# Mutating a minibinder against a CdiI immunity protein domain

The binder covered a surface of helices and loops on a CdiI immunity protein domain-containing protein from Alphaproteobacteria, where aromatic and aliphatic side chains lay among charged and polar ones. All structures and outcomes described here came from computation, and none was measured in an experiment.

Target sequence: MSTHPEFDELTERFFQDVDRIFSTEAELLQFAIEPFSQERRLSLRGYLSLIASDDFDDKELLGIWNDSKAQWLFHSAPPLRLFLNKIRDRL

Starting binder, 89 residues: QKVFKSEDFDYRGEGVGSYAEVEELEKQGYDPEIIKEYKEEMNKTLKKYGKLMAKAFKEEGSNEEFRRYRDELQKKLKEILKKLLKKLQ

The two are predicted to dock like this:
């Protein structure tokens, strides 16, 4: 499931130590989504809803994230699903 | 509002120059006053580049300035860690 351009751009923003720069969840997620126009947010919201849904099992979802531009790796899918849903909810 | 827990994820890639590596040195029991000095320098660097990256996002066009500042930040953090390791030697 590579690559929606919006997902590539979103995941780039989760680089090493970004959570030290933006110390609250609200600040971090706002930083990550702020550059997206409404049209691009709509596309990204749809994609996040799809990959965080039950249509993707834990291994598939972790694979999508591990192939993304993020420098964060999740140890298991449940916290990743929660994280993606939090991002979606702010879009 | 919850802060994301570090137990849920690890950083991939090189570990050199990251804040997480300084925290590992603290766990190993190296001198906390020396480590504090370098953590403060890292915090200042993170704050500076965080502002630059946030500003870069407000400009329409591309992520190139964000990537440049991100890469510069990571290089500077590696330099700070290298100095710290020399000091702890």
């Amino acid at each position: 499931m590579s690559t929606h351009p919006e997902f590539d751009e979103l995941t780039e923003r989760f680089f090493q130590d970004v959570d030290r720069i933006f110390s609250t969840e609200a600040e971090l997620l706002q930083f990550a989504i702020e550059p997206f126009s409404q049209e691009r947010r709509l596309s990204l919201r749809g994609y996040l809803s799809l990959i965080a849904s039950d249509d993707f099992d834990d291994k598939e979802l972790l694979g999508i994230w591990n192939d993304s531009k993020a420098q964060w790796l999740f140890h298991s899918a449940p916290p990743l699903r929660l994280f993606l849903n939090k991002i979606r909810d702010r879009l | 509002q919850k802060v994301f827990k570090s137990e849920d994820f690890d950083y991939r890639g090189e570990g050199v120059g990251s804040y997480a590596e300084v925290e590992e040195l603290e766990k190993q029991g190296y001198d906390p006053e020396i480590i504090k000095e370098y953590k403060e320098e890292m915090n200042k660097t993170l704050k500076k580049y965080g502002k630059l990256m946030a500003k870069a996002f407000k400009e329409e066009g591309s992520n190139e300035e964000f990537r440049r500042y991100r890469d510069e930040l990571q290089k500077k953090l590696k330099e700070i860690l290298k100095k710290l390791l020399k000091k702890l030697q």

In the starting complex, binder helices 3 and 4 lay over target Phe15 and Phe31 and the charged residues nearby. Helix 2 met target Gln16, Asp17 and Arg20, while the binder's N-terminal region ran beside the target loop from Gln71 to His75. Each candidate was made from, and compared with, the best design so far, called the working design.

1. The first candidate combined D10V+G50L+F66R. Binder Asp10, in helix 1, had hydrogen-bonded to target Leu73 and His75, and Gly50, in helix 3, had grazed target Ile21 and Phe22. Phe66, in helix 4, had rested against target Glu12, Arg13, Phe15 and Phe31. The candidate came out far behind in the prediction and was dropped. It could not be placed reliably on the target, so its contacts were unknown. Putting a charge against the target's aromatic rings may have been costly, although either other mutation could have contributed.

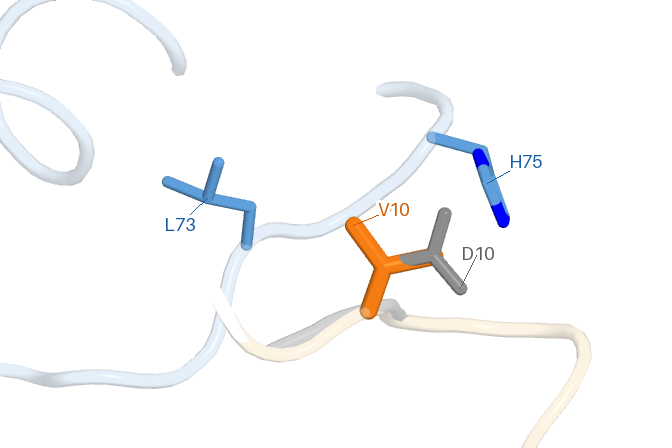
D10V is shown beside target Leu73 and His75, with the old side chain in gray, the new one in orange and target residues in blue. Throughout, dashed lines are the polar contacts of just the one model drawn; the text goes by what most predictions agree on, which may be fewer bonds.

2. Y11S replaced a binder loop tyrosine that had lain against target Gln16 and Trp72 and hydrogen-bonded to target Asp19. Predicted affinity was higher, and this became the working design. Ser11 made no lasting contact. Binder Leu46 gained contact with target Arg20, while binder Phe4 left target Phe83 and binder Asp8 left target His75 and Pro79. These contacts did not readily explain the gain, though removing the ring may have let the binder settle differently.

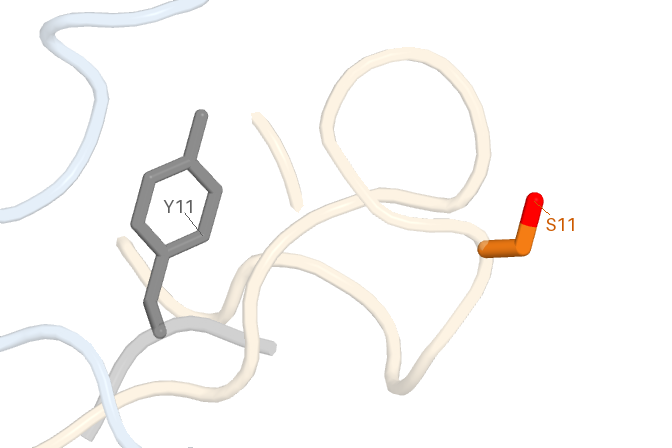
Y11S is shown with the old binder laid onto the new pose and no target residue near enough to draw.

3. K2V changed a lysine in the binder's N-terminal loop that had hydrogen-bonded to the backbone of target Asn66, Ser68 and Ala70 and touched target Gln71 and Leu73. Predicted affinity was about the same, so the working design stood. The binder shifted, and Val2 found no regular partner. The lysine's bonds apparently added little, or the shift made up for their loss.

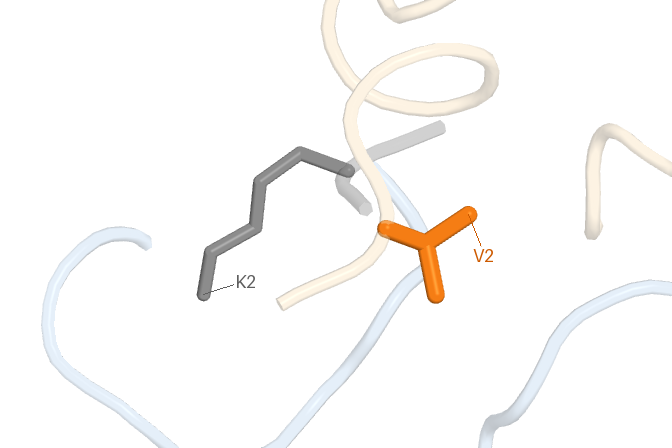
K2V is shown with the old binder superimposed on the new pose and no target residue within drawing range.

4. L46A shortened a helix 3 side chain that had leaned on target Arg20 and Ile21. The mutation was computed to be unfavorable and was not kept. Ala46 only brushed target Ile21, although binder Phe66 gained contact with target Phe31 and binder Leu73 with target Ile21. A methyl group was probably too small to cover the nonpolar surface that leucine had reached.

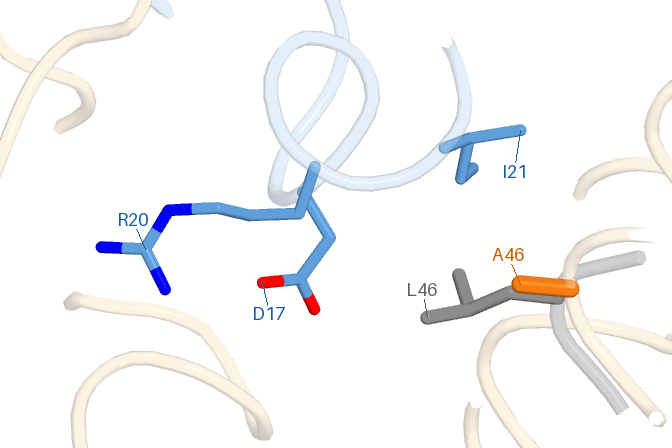
L46A is shown with target Asp17, Arg20 and Ile21.

5. F4Y+D8N+F57I altered the N-terminal loop, helix 1 and helix 3. Binder Phe4 had touched target Leu73 and His75, Asp8 had lacked a consistent partner, and Phe57 had lain against target Arg13, Phe31 and Pro35. The candidate came out about level in the prediction and was set aside. In a shifted pose, Tyr4 grazed target Trp72 and Phe74, and Asn8 met target Gln16. Ile57 kept the phenylalanine's partners, suggesting that this position did not require a ring.

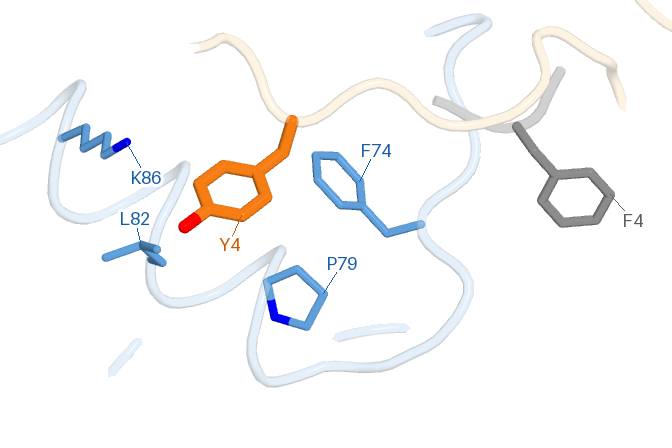
F4Y is shown near target Phe74, Pro79, Leu82 and Lys86, with the old binder laid onto the new pose.

6. The next candidate carried F9Y+Y19S+N63V. Binder Phe9, in helix 1, had touched target Trp72. Tyr19, in helix 2, had rested on target Asp17 and Arg20, its backbone bonded to the aspartate, and Asn63, in helix 4, had hydrogen-bonded to target Glu9 and Arg13. Predicted affinity was lower, and the candidate was dropped. Tyr9 contacted target Trp72 and Phe74, but Ser19 and Val63 scarcely reached the former partners, and binder Glu23 lost its salt bridge to target Arg20. The lost polar contacts were a plausible cause, though no single mutation could be blamed.

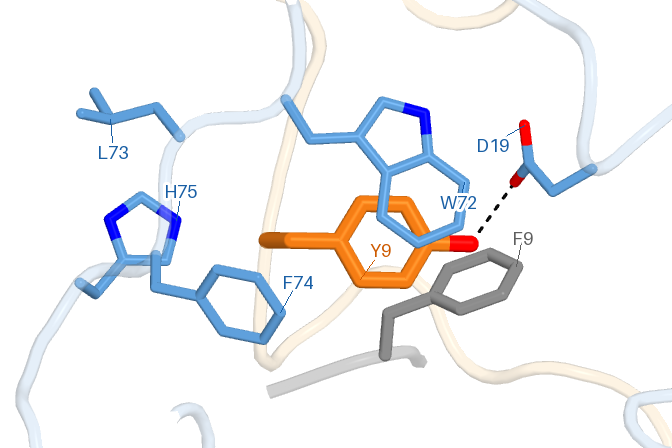
F9Y is shown near target Trp72, Leu73 and Phe74, with the old binder laid onto the new pose.

7. Q74F replaced a helix 4 glutamine that had hydrogen-bonded to target Gln71. It came out behind in the prediction, so the glutamine stayed. The new ring lay against target Phe15 and Gln16, while binder Leu46 lost target Arg20 and binder Leu77 lost target Asp17. The added nonpolar contact seemingly did not repay the missing hydrogen bond and the disturbed packing.

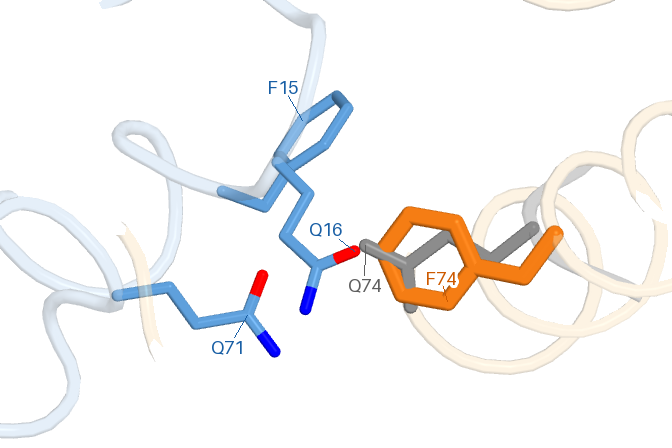
Q74F is shown with target Phe15, Gln16 and Gln71.

8. A54P+R70N+L73R changed helices 3 and 4. Binder Ala54 had lightly touched target Phe31, Arg70 had rested on target Phe15, and binder Leu73 had skimmed target Phe15 and Ile21. The combination was computed to be strongly unfavorable and was discarded. No dependable arrangement of the complex emerged. Proline lacks the backbone amide hydrogen that a helix uses and may have distorted helix 3, while the other mutations may have spoiled the cover over target Phe15.

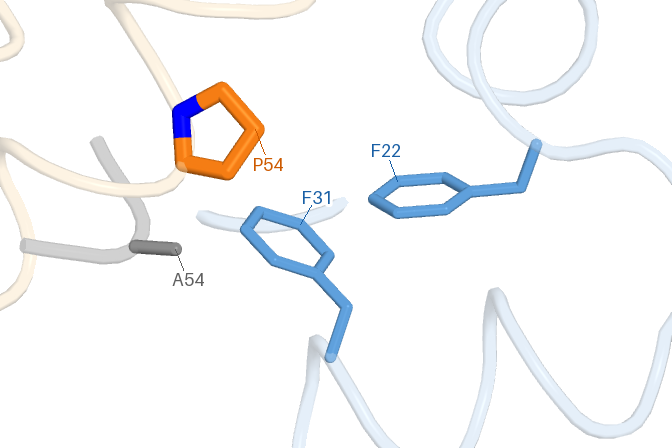
A54P is shown with target Phe22 and Phe31.

9. V3I+F66Y+L73N involved the N-terminal loop and helix 4. Binder Val3 had touched target Gln16 and Trp72 and paired its backbone with target Gln71 and Leu73. Binder Phe66 had contacted target Glu12, Arg13 and Phe15, and binder Leu73 had grazed target Phe15 and Ile21. Predicted affinity was much lower, and the working design stood. The binder's placement was too uncertain to assign contacts. A new hydroxyl and amide near target Phe15 might both have been costly to bury, but their effects were not separated.

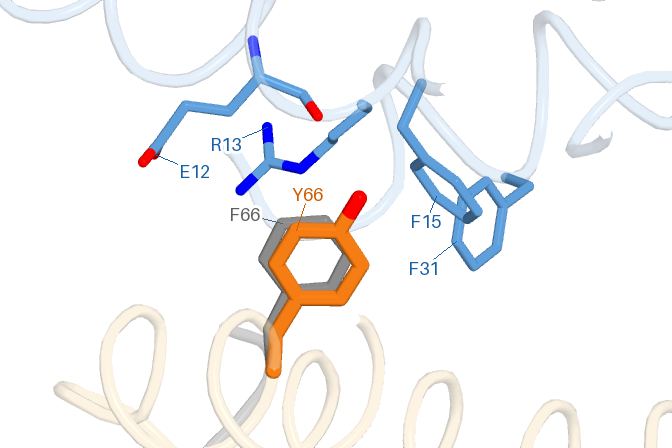
F66Y is shown with target Glu12, Arg13, Phe15 and Phe31, the candidate being laid onto the earlier design's pose.

10. R12K exchanged one positive residue for another in a binder loop, where arginine had only brushed target Leu73 and His75. The mutation was computed to be roughly neutral and was not adopted. Lys12 touched target Asn66 and hydrogen-bonded to the backbone of target Asn66 and Ser68. Such bonds may have done little more than replace bonds to water.

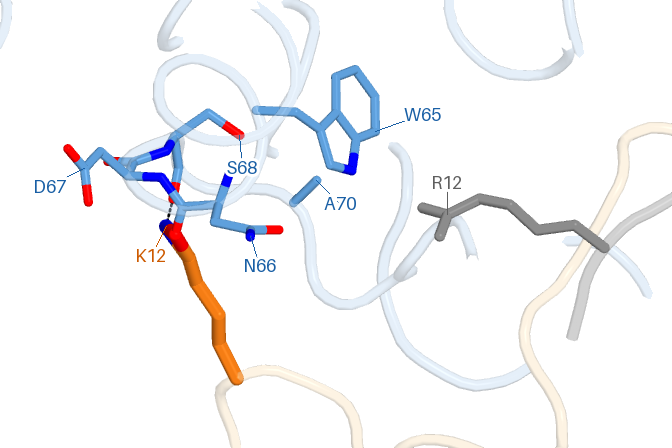
R12K is shown near target Asn66, Ser68 and Ala70, with the old binder laid onto the new pose.

11. K2Q+F9L+F66L came next. Binder Lys2 had bonded to the backbone of target Asn66, Ser68 and Ala70, Phe9 had touched target Trp72, and Phe66 had lain against target Glu12, Arg13 and Phe15. The candidate came out behind in the prediction and was dropped. The binder moved, leaving Gln2 and Leu9 without stable partners. Leu66 reached target Arg13 and Phe31 but not Glu12 or Phe15, while binder Leu46 lost target Ile21 and binder Met53 lost target Phe31. Looser nonpolar packing was a likely cause, though it could not be traced to one mutation.

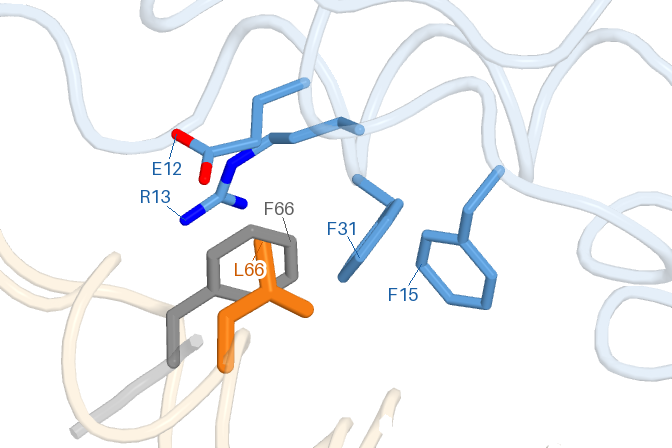
F66L is shown with target Glu12, Arg13, Phe15 and Phe31.

12. In G61N+N63E+K87E, neither binder Gly61, in a loop, nor Lys87, in helix 4, had held a steady contact. Asn63 had hydrogen-bonded to target Glu9 and Arg13. The combination was computed to be favorable and joined Y11S in the working design. Glu63 formed a salt bridge with target Arg13, the pose shifted, and binder Phe66 regained target Phe31. Asn61 and Glu87 stayed off the interface. The salt bridge and added packing may have outweighed repulsion from nearby target Glu9 and Glu12, but the gain belonged to the three mutations together.

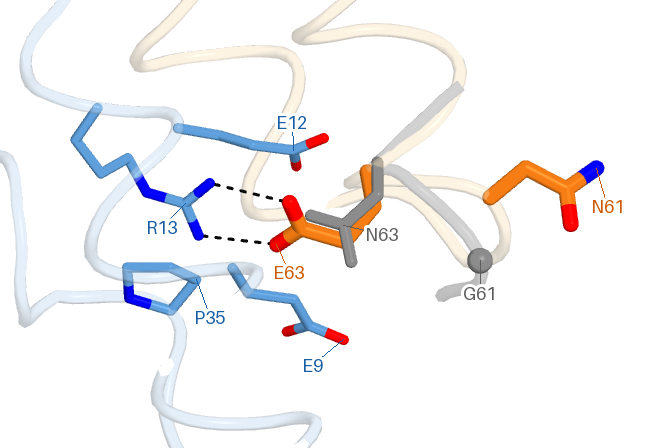
N63E and G61N are shown with target Glu9, Glu12, Arg13 and Pro35.

13. L46Y put an aromatic ring in helix 3 where leucine had contacted target Arg20 and Ile21. Predicted affinity was lower, and leucine was retained. Tyr46 kept those partners and hydrogen-bonded to target Asp17, but binder Tyr19 lost both its backbone bond and its packing with that aspartate. The new tyrosine appeared to displace an existing interaction. Taken with L46A, this suggested a site suited to a medium-sized nonpolar side chain.

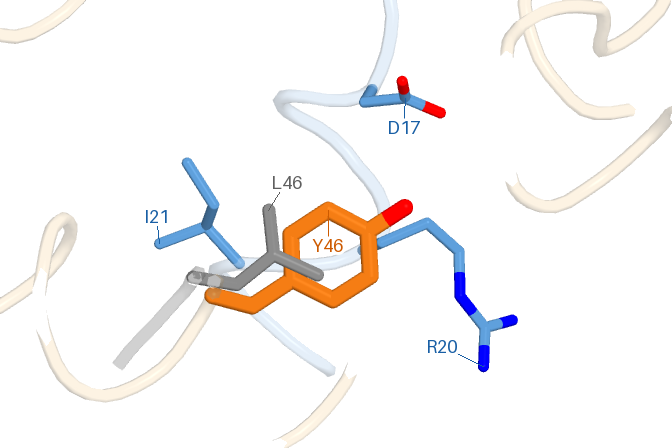
L46Y is shown with target Asp17, Arg20 and Ile21.

14. Y19E+L46A+Q74I spanned helices 2, 3 and 4. Binder Tyr19 had engaged target Asp17 and Arg20, Leu46 had touched target Arg20 and Ile21, and Gln74 had bonded to target Gln71. The candidate came out far behind in the prediction and was discarded. In an altered pose, Glu19 hardly reached target Asp17, Asp19 and Arg20, Ala46 kept the leucine's partners, and Ile74 met target Phe15 and Gln16. Binder Ser18 gained hydrogen bonds to target Asp17 and Arg20, but binder Glu23 lost its salt bridge. L46A had already been unfavorable alone, and placing an acid near the target's aspartates and losing the glutamine's bond may have added to the cost.

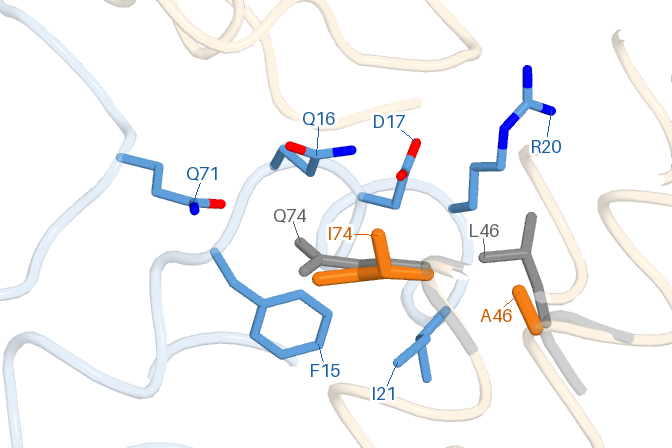
L46A and Q74I are shown with target Phe15, Gln16, Arg20, Ile21 and Gln71.

15. V3R+S6E+G17A altered two loop positions and helix 1. In the working design, binder Val3 and Ser6 had no persistent target contact, and Gly17 had grazed target Gln16 and Asp17. The set was computed to be unfavorable and was not kept. Arg3 and Glu6 found no steady partners. Ala17 touched target Gln16, and binder Tyr19 again lost its hold on target Asp17. Glycine may have allowed a backbone shape that positioned helix 2, although G17A was not tested alone.

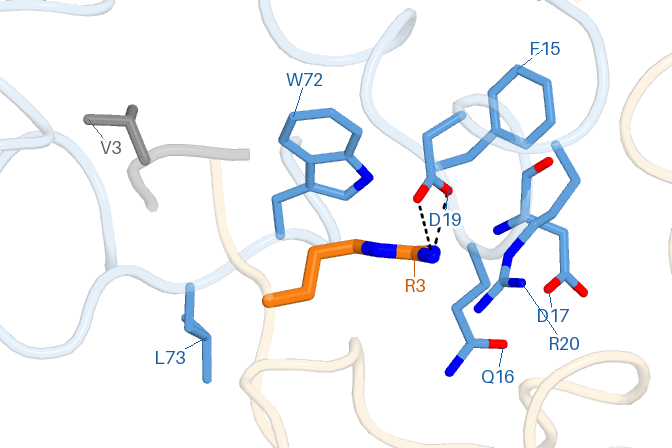
V3R is shown near target Gln16, Asp17, Asp19 and Trp72, with the old binder laid onto the new pose.

16. F57Q placed an amide in helix 3 where a ring had rested against target Arg13, Phe31 and Pro35. Predicted affinity was essentially unchanged, and the working design stood. Gln57 still touched target Phe31 and Pro35 and hydrogen-bonded to target Arg13 and the Phe31 backbone. Binder Arg70 also gained a salt bridge with target Glu12. These polar interactions probably compensated for the lost ring.

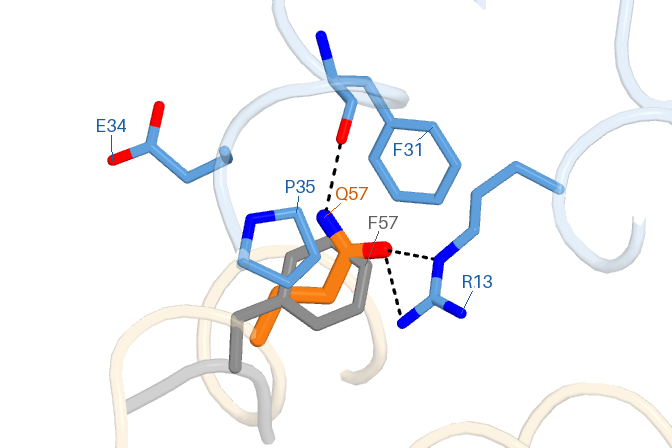
F57Q is shown with target Arg13, Phe31, Glu34 and Pro35.

The best design overall was candidate 12, carrying Y11S+G61N+N63E+K87E. It came out ahead of the starting binder in the prediction, and its interface was modelled with confidence.

Final binder: QKVFKSEDFDSRGEGVGSYAEVEELEKQGYDPEIIKEYKEEMNKTLKKYGKLMAKAFKEENSEEEFRRYRDELQKKLKEILKKLLKELQ

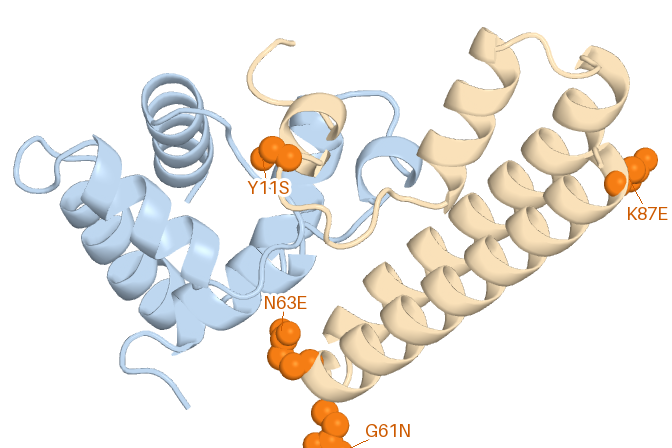
The whole final complex is shown with the target in pale blue, the binder in pale orange and the side chains that differ from the start as orange spheres.

The predictions favored a binder that covered target Phe15 and Phe31 with largely nonpolar surface, supplied by binder Met53, Phe57, Phe66 and Leu73 together with Arg70. Every candidate that replaced Phe66 fell behind, though always alongside other mutations, so phenylalanine remained the safest choice. Binder position 57 was more tolerant, accepting glutamine or, in a combination, isoleucine. Against target Arg20 and Ile21, leucine at binder position 46 was preferred to both alanine and tyrosine.

Around this core, the predictions favored keeping binder Tyr19 on target Asp17, binder Glu23 paired with target Arg20, and binder Gln74 bonded to target Gln71. They also favored serine over tyrosine at binder position 11 and, as part of a combination, glutamate at position 63 facing target Arg13. The side-chain bonds available at binder positions 2 and 12 made little difference. The changes to avoid were those that bought a new contact by disturbing an established one and, on the evidence of combined mutations only, proline within helix 3 or polar side chains at binder positions 66 and 73.